Interviewer: The target is a cupin type-2 domain-containing protein from Pezizomycotina.

Target sequence: MTRSITTHDANGTAGSVCRIVDIGPDVTSAMHRTFSIDYGVVLEGEVELILDSEETRRLKRGDMAIQRGTNHAWRNVTRTVDENGQRAGWARMLYVLLPILPLQLEGGERLTESVDGMGVARST

Starting minibinder: QILKKKKFEIKFGGINIRVEISLYPDPDDEDEINIPILLRPDDDNPEDDEDIIEILFEVIQQVMQIILNL

Predicted starting complex, target first:
């Protein structure tokens, strides 16, 4: 189950997302890319963050991950089982997705320029 | 492949937080480096979701400072 709140700026451009996601027993989400700065925290259960580097990272209740524009998946690895030995534990995540902001360094716009040059259009 | 991994601790609101930062090239854009950051508060069983969410909001407010202090 997913519950979310989305905000928009005055021009109707999507701004922020605050989302609670319940991940069923032994479920892995589809690999997908977000175009945001993603903050995720585990509220219940245990999960594995599967990165597009092919590495994984295990997170338990209270652990957090911050990602910017990665292709990733979440796997519920909660070890709770029912009386038949089958996985029965749910995981719950709170996600906050914010627009990708330029770094506030000298110039202020340089990181945004790098993101624009990611070559998405060039690779076609 | 992971180019670099750093581990250290920080403190938010009196709670120690173990941090792991990984750097790896974006498979779809060779000019871009991805930097996932993992934060593990030093509390094995937080009692209330409100405490966890409070730390999350501290992290969101401080994320740029965390990155710049690497």
């Amino acid at each position: 189950m997913t519950r979310s709140i989305t905000t928009h700026d005055a021009n109707g451009t999507a701004g922020s997302v605050c989302r609670i996601v319940d991940i069923g027993p032994d479920v892995t989400s589809a690999m997908h890319r977000t175009f945001s700065i993603d903050y995720g925290v585990v509220l219940e259960g245990e999960v594995e963050l599967i990165l597009d580097s092919e590495e994984t990272r295990r997170l338990k209740r209270g652990d957090m991950a911050i990602q910017r524009g990665t292709n990733h998946a979440w796997r519920n690895v909660t070890r709770t089982v029912d009386e038949n030995g089958q996985r029965a534990g749910w995981a719950r995540m709170l996600y906050v997705l914010l627009p990708i902001l330029p770094l506030q360094l000298e110039g202020g716009e340089r990181l945004t320029e790098s993101v624009d040059g990611m070559g998405v259009a060039r690779s076609t | 492949q992971i180019l670099k991994k750093k581990k250290f601790e920080i403190k938010f609101g009196g709670i120690n937080i173990r941090v792991e930062i990984s750097l790896y090239p974006d498979p779809d854009d060779e000019d871009e480096i991805n930097i996932p950051i993992l934060l593990r508060p030093d509390d094995d069983n937080p009692e209330d979701d409100e405490d966890i969410i409070e730390i999350l909001f501290e992290v969101i407010q401080q994320v740029m400072q965390i990155i710049l202090n690497l």

All structures and binding effects here are predictions rather than measurements, and they may be mistaken.

What happens with L38F, where the leucine on the binder's third strand rests against target R57 and A65?

Designer: It is expected to help, and becomes the current lead. Phenylalanine keeps both contacts and also reaches target L49, so the larger ring probably covers this hydrophobic patch more fully.

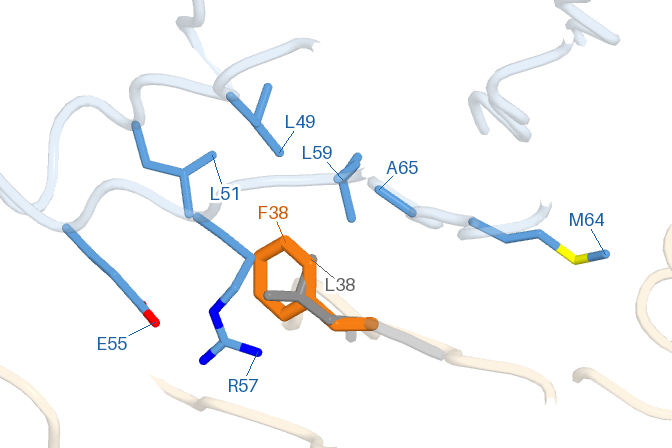
L38F, with the old side chain gray, the new one orange and target residues, including L49, R57 and A65, blue. Dashes in these pictures mark polar contacts in a single prediction; some don't hold up in repeat predictions, and the text doesn't count them.

Interviewer: Binder M64, on the helix, only grazes target L101. What about M64K?

Designer: That is a predicted gain, and it is carried forward. Lysine settles against L101, probably through the hydrocarbon part of its side chain, and binder I35 gains a backbone hydrogen bond with target R68.

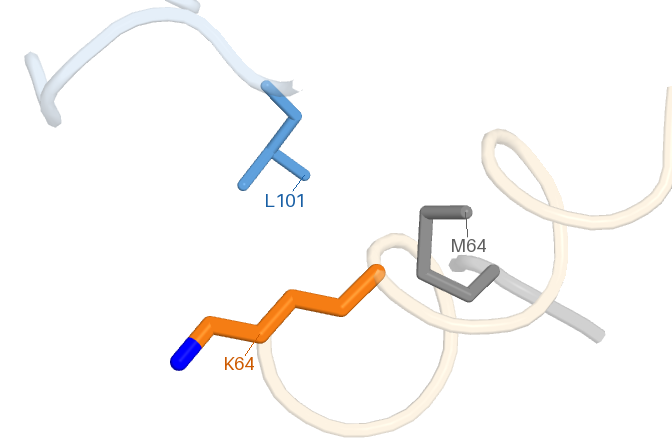
M64K beside target L101.

Interviewer: And I37V/R40K? Binder I37 pairs with target I66, while R40 hydrogen-bonds to target R58's backbone and forms a salt bridge with D63.

Designer: This candidate ranks lower and is dropped. Valine keeps the I66 contacts, but lysine loses the salt bridge, and binder I35 lets go of target R68. Either edit could be responsible.

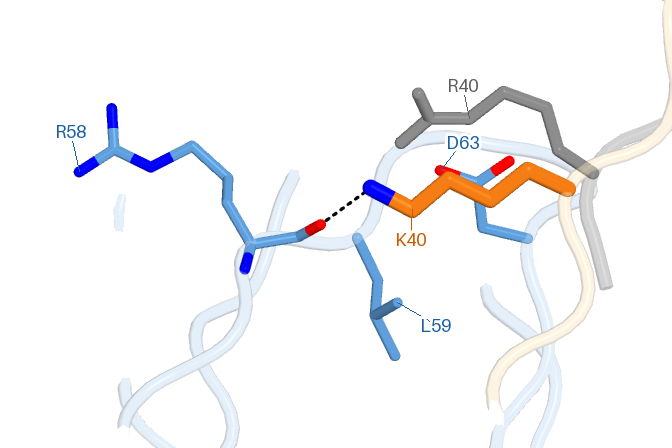
R40K with target R58, L59 and D63.

Interviewer: What does I60G do, where the helix's isoleucine lies against target Y39 and V96?

Designer: It is expected to hurt, so isoleucine stays. Glycine hardly reaches Y39 and loses V96, which probably leaves a hydrophobic gap and may also loosen the helix.

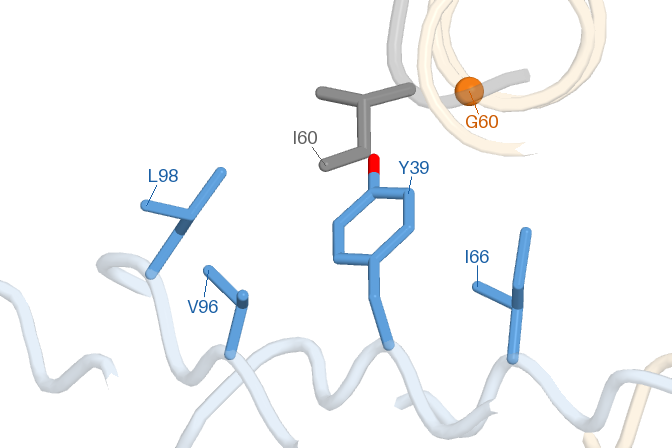
I60G with target Y39, I66, V96 and L98.

Interviewer: Y24, on the binder's second strand, hydrogen-bonds to target D52 and leans on D52 and S53. How does Y24E fare?

Designer: It brings a large predicted loss and is discarded. Glutamate hydrogen-bonds to S53 but sits near target E55. Swapping a ring for a negative charge likely suits this acidic region poorly.

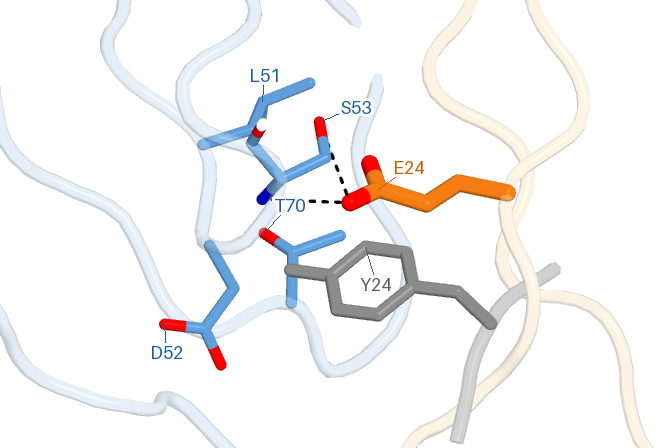
Y24E with target L51, D52 and S53.

Interviewer: What about I37V/I52T? Alongside the strand edit opposite target I66, it changes a helix residue touching target V41, L43, R61 and G62.

Designer: It ranks far lower, and the current lead stands. Valine again holds I66, while threonine keeps only V41 and L43. A smaller, polar side chain may fit this patch badly, though its effect is not isolated.

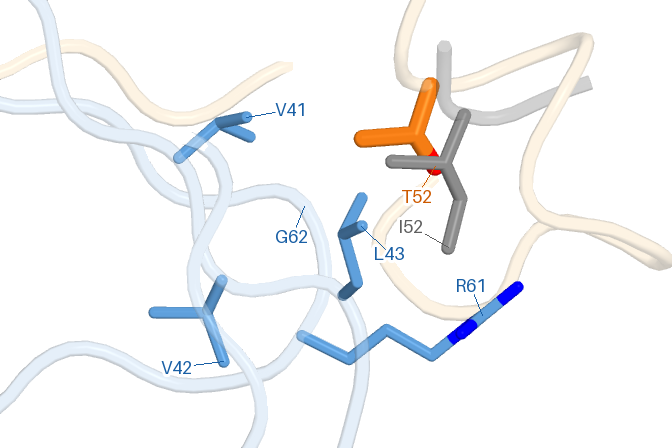
I52T with target V41, L43, R61 and G62.

Interviewer: Binder E20 forms a salt bridge with target R57 near E55, and binder L56 meets target M64 and L94. What follows from E20L/L56V?

Designer: A large predicted loss, so neither is kept. The binder shifts, L20 finds no steady partner, and V56 touches target V41 and M64 but not L94. Both the missing charge and the shorter helix side chain could contribute.

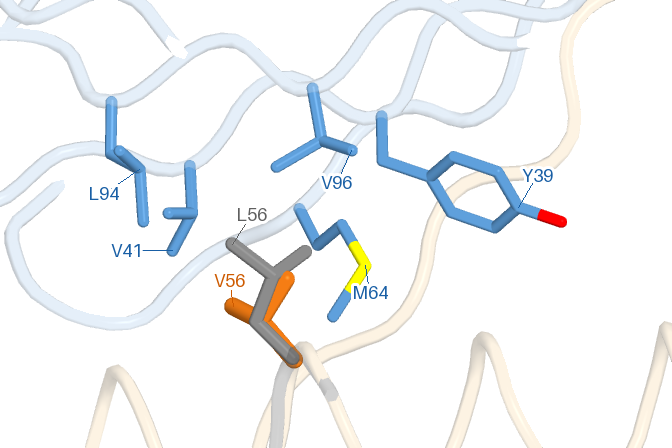
L56V with target V41, M64 and L94.

Interviewer: And K5R, where lysine on the binder's first strand sits near the similarly charged target R57?

Designer: The ranking is essentially unchanged, and lysine stays. Arginine adds a salt bridge with target E55 but remains near R57, so repulsion may limit any benefit.

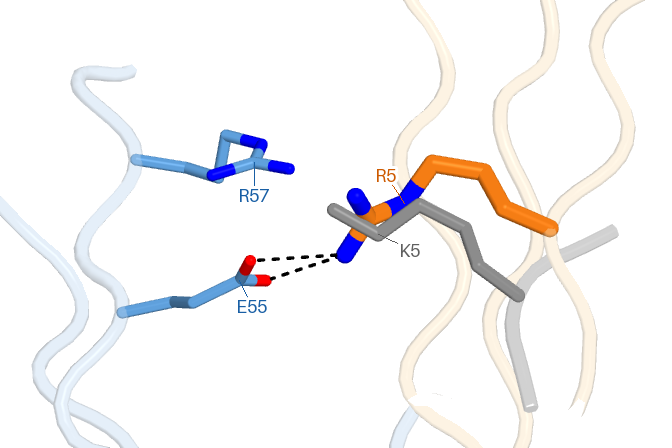
K5R with target E55 and R57.

Interviewer: In the current lead, F38 covers target L49, R57, L59 and A65. What does F38P do?

Designer: It is expected to hurt badly and is rejected. No reliable bound arrangement emerges. Proline removes the aromatic ring and a backbone hydrogen-bond donor, probably distorting the strand that pairs with the target.

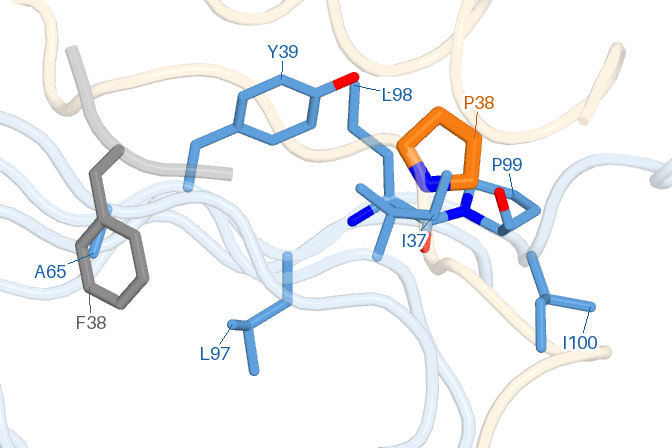
F38P laid onto the earlier design's pose, with target residues including I37, Y39 and A65.

Interviewer: How about I52Y/L56Y, at the helix positions facing target V41, L43, R61 and G62, and M64 and L94, respectively?

Designer: This candidate ranks far lower and is set aside. Its placement is too uncertain to assign contacts. Two bulky tyrosines may crowd the helix's contact face, but their effects cannot be separated.

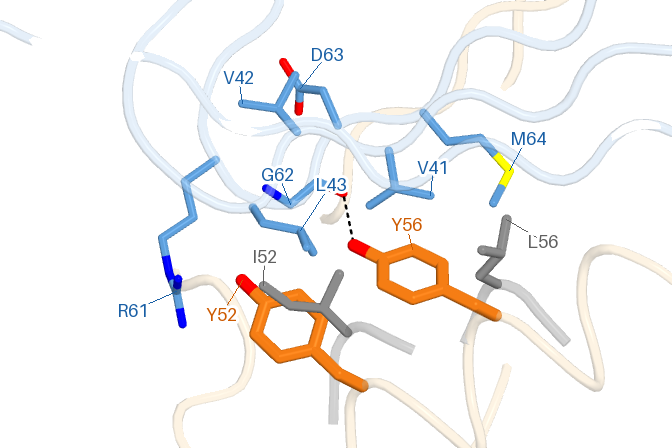
I52Y/L56Y with target V41, L43, R61 and M64.

Interviewer: Binder I35 shares a backbone hydrogen bond with target R68 and lies against R68 and L103. What comes of I35R?

Designer: A large predicted loss, leaving the current lead in place. The binder moves, and arginine forms a salt bridge with target E55 instead. A positive charge probably sits poorly between R68 and the nonpolar L103.

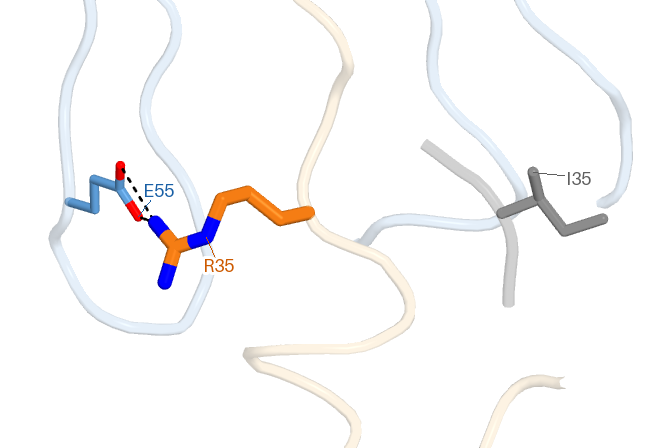
I35R with target E55, the old binder laid onto the new pose.

Interviewer: What about P36V/N45P? Binder P36 touches target L51 and T70, while N45, in a loop, has no steady partner.

Designer: The pair ranks higher and joins the current lead. Valine keeps L51, and the new proline nestles against target R61 and G62. The helix also gains contacts with target V41, L43 and V96. Valine may suit the strand better and proline may stiffen the loop, but neither can take the credit alone.

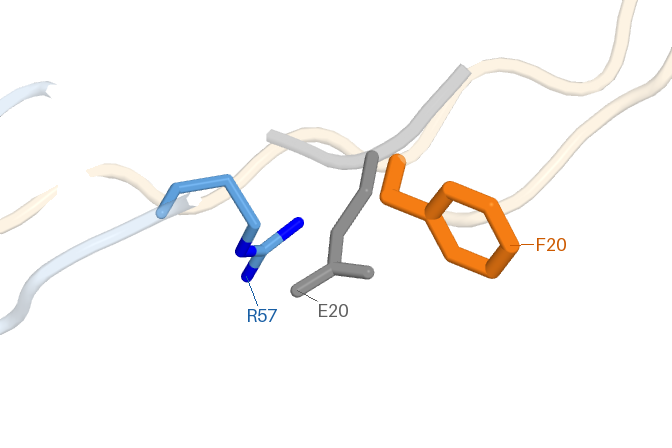
E20F laid onto the earlier design's pose, with target R57.

Interviewer: Binder N34 hydrogen-bonds to target D52 and touches T70. How does N34G fare?

Designer: Before that, E20F/L39N belongs ahead of P36V/N45P in the order, and is compared with the L38F/M64K design. It replaces binder E20, which bridges to target R57, and L39, which pairs with target M64 and touches I66. It ranks far lower and is dropped, with no dependable placement. Losing the salt bridge or putting a polar group against hydrophobic residues could explain this. P36V/N45P therefore builds on L38F/M64K.

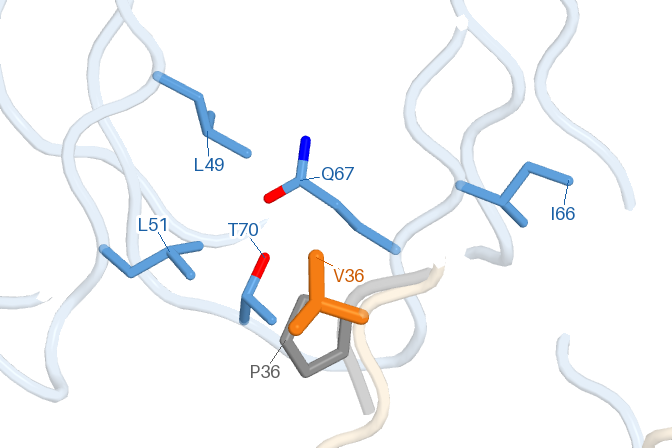
P36V with target L49, L51 and T70.

Interviewer: And N34G, then?

Designer: It is expected to hurt, so asparagine remains. Glycine merely brushes target R68, G69 and T70. The lost hydrogen bond and added flexibility probably loosen this end of the strand.

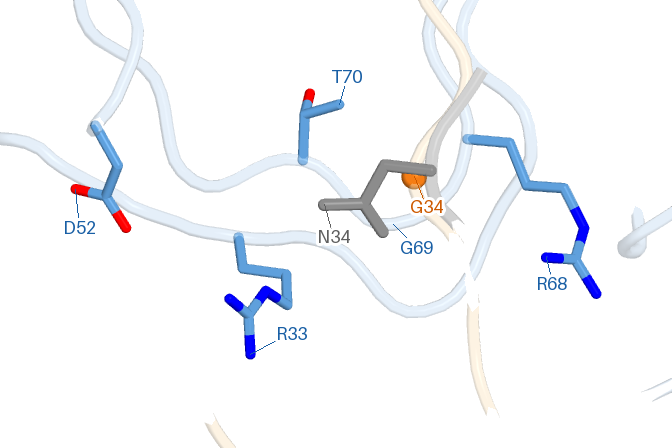
N34G with target D52, R68, G69 and T70.

Interviewer: What does I35V do, where the isoleucine now contacts target R68 through backbone and side chain?

Designer: It ranks about level and is not adopted. Valine preserves both interactions and touches target L103, suggesting that either branched hydrophobic residue serves.

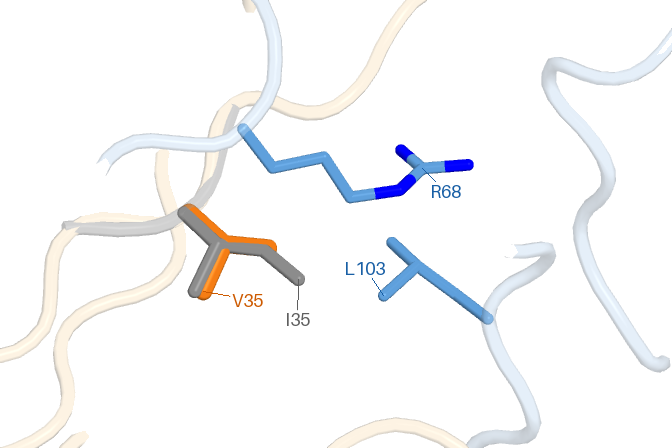
I35V with target R68 and L103.

Interviewer: And L68E, where leucine at the helix's end rests on target P102?

Designer: Little change is predicted, and leucine stays. Glutamate makes no lasting target contact, so this peripheral interaction seems to matter little.

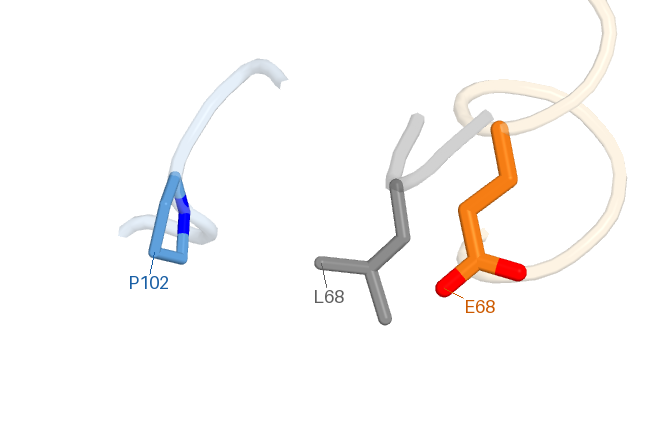
L68E beside target P102.

Interviewer: Binder L39 pairs with target M64 and touches I66, while P41 sits against target G62. What about L39I/P41R?

Designer: That is a predicted loss, and neither is retained. Isoleucine keeps leucine's contacts, but arginine only skims target G62 and D63, and the helix loses touch with target V41. Proline may help shape the strand's exit, though isoleucine's different branching could also matter.

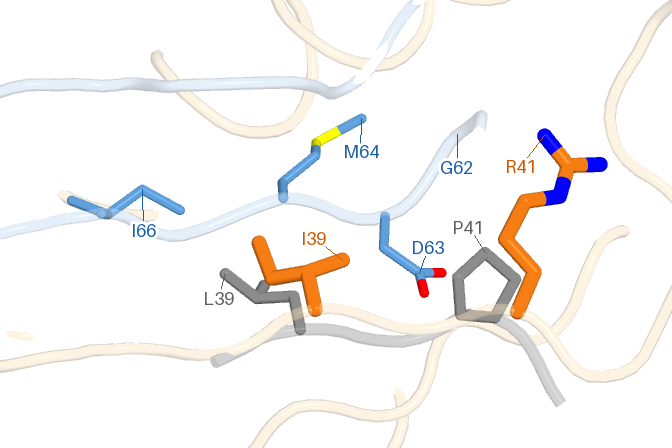
L39I/P41R with target G62, D63, M64 and I66.

Interviewer: How does I52M fare, where isoleucine meets target V41, L43, R61 and G62?

Designer: It roughly ties with the current lead, which stays. Methionine holds only L43 and R61, yet a flexible hydrophobic side chain appears adequate here.

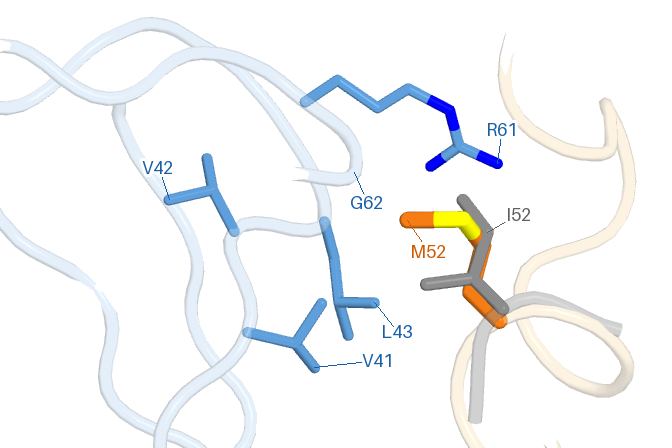
I52M with target V41, L43, R61 and G62.

Interviewer: Which design comes out best overall?

Designer: The one carrying P36V/L38F/N45P/M64K, which ranks far higher than the start and has a confidently predicted interface.

Its sequence: QILKKKKFEIKFGGINIRVEISLYPDPDDEDEINIVIFLRPDDDPPEDDEDIIEILFEVIQQVKQIILNL

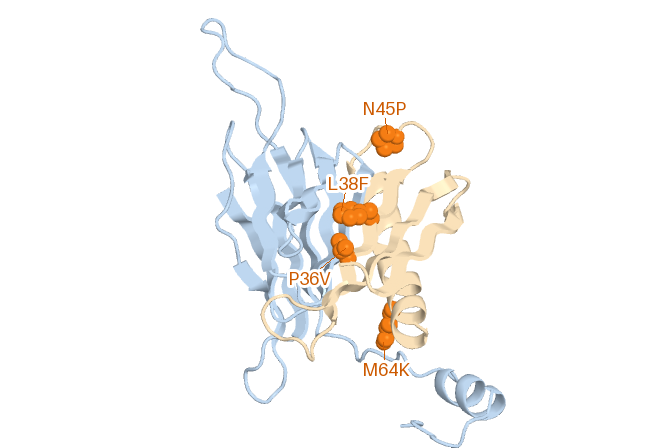
The final complex, with the target pale blue, the binder pale orange and side chains that differ from the start as orange spheres.

Interviewer: What does this target want from a binder?

Designer: The predictions favor a strand whose positions 35, 37 and 39 pair with the backbone of target R68, I66 and M64. They favor branched hydrophobic residues there, an aromatic ring at 38 and a hydrogen-bonding side chain at 34. Beside the strand, helix positions 52, 56 and 60 do well with medium-sized hydrophobic residues covering target Y39, V41, L43, M64, L94 and V96.

Around this core, the preferred binder has tyrosine at 24, lysine at 64, and valine at 36 together with proline at 45. It retains salt bridges from E20 to target R57 and from R40 to target D63, although their separate worth is unresolved.

The predictions disfavor proline at 38, glycine at 34 or 60, glutamate at 24 and arginine at 35. Paired edits also suggest, less firmly, avoiding polar or oversized residues on the helix's hydrophobic face.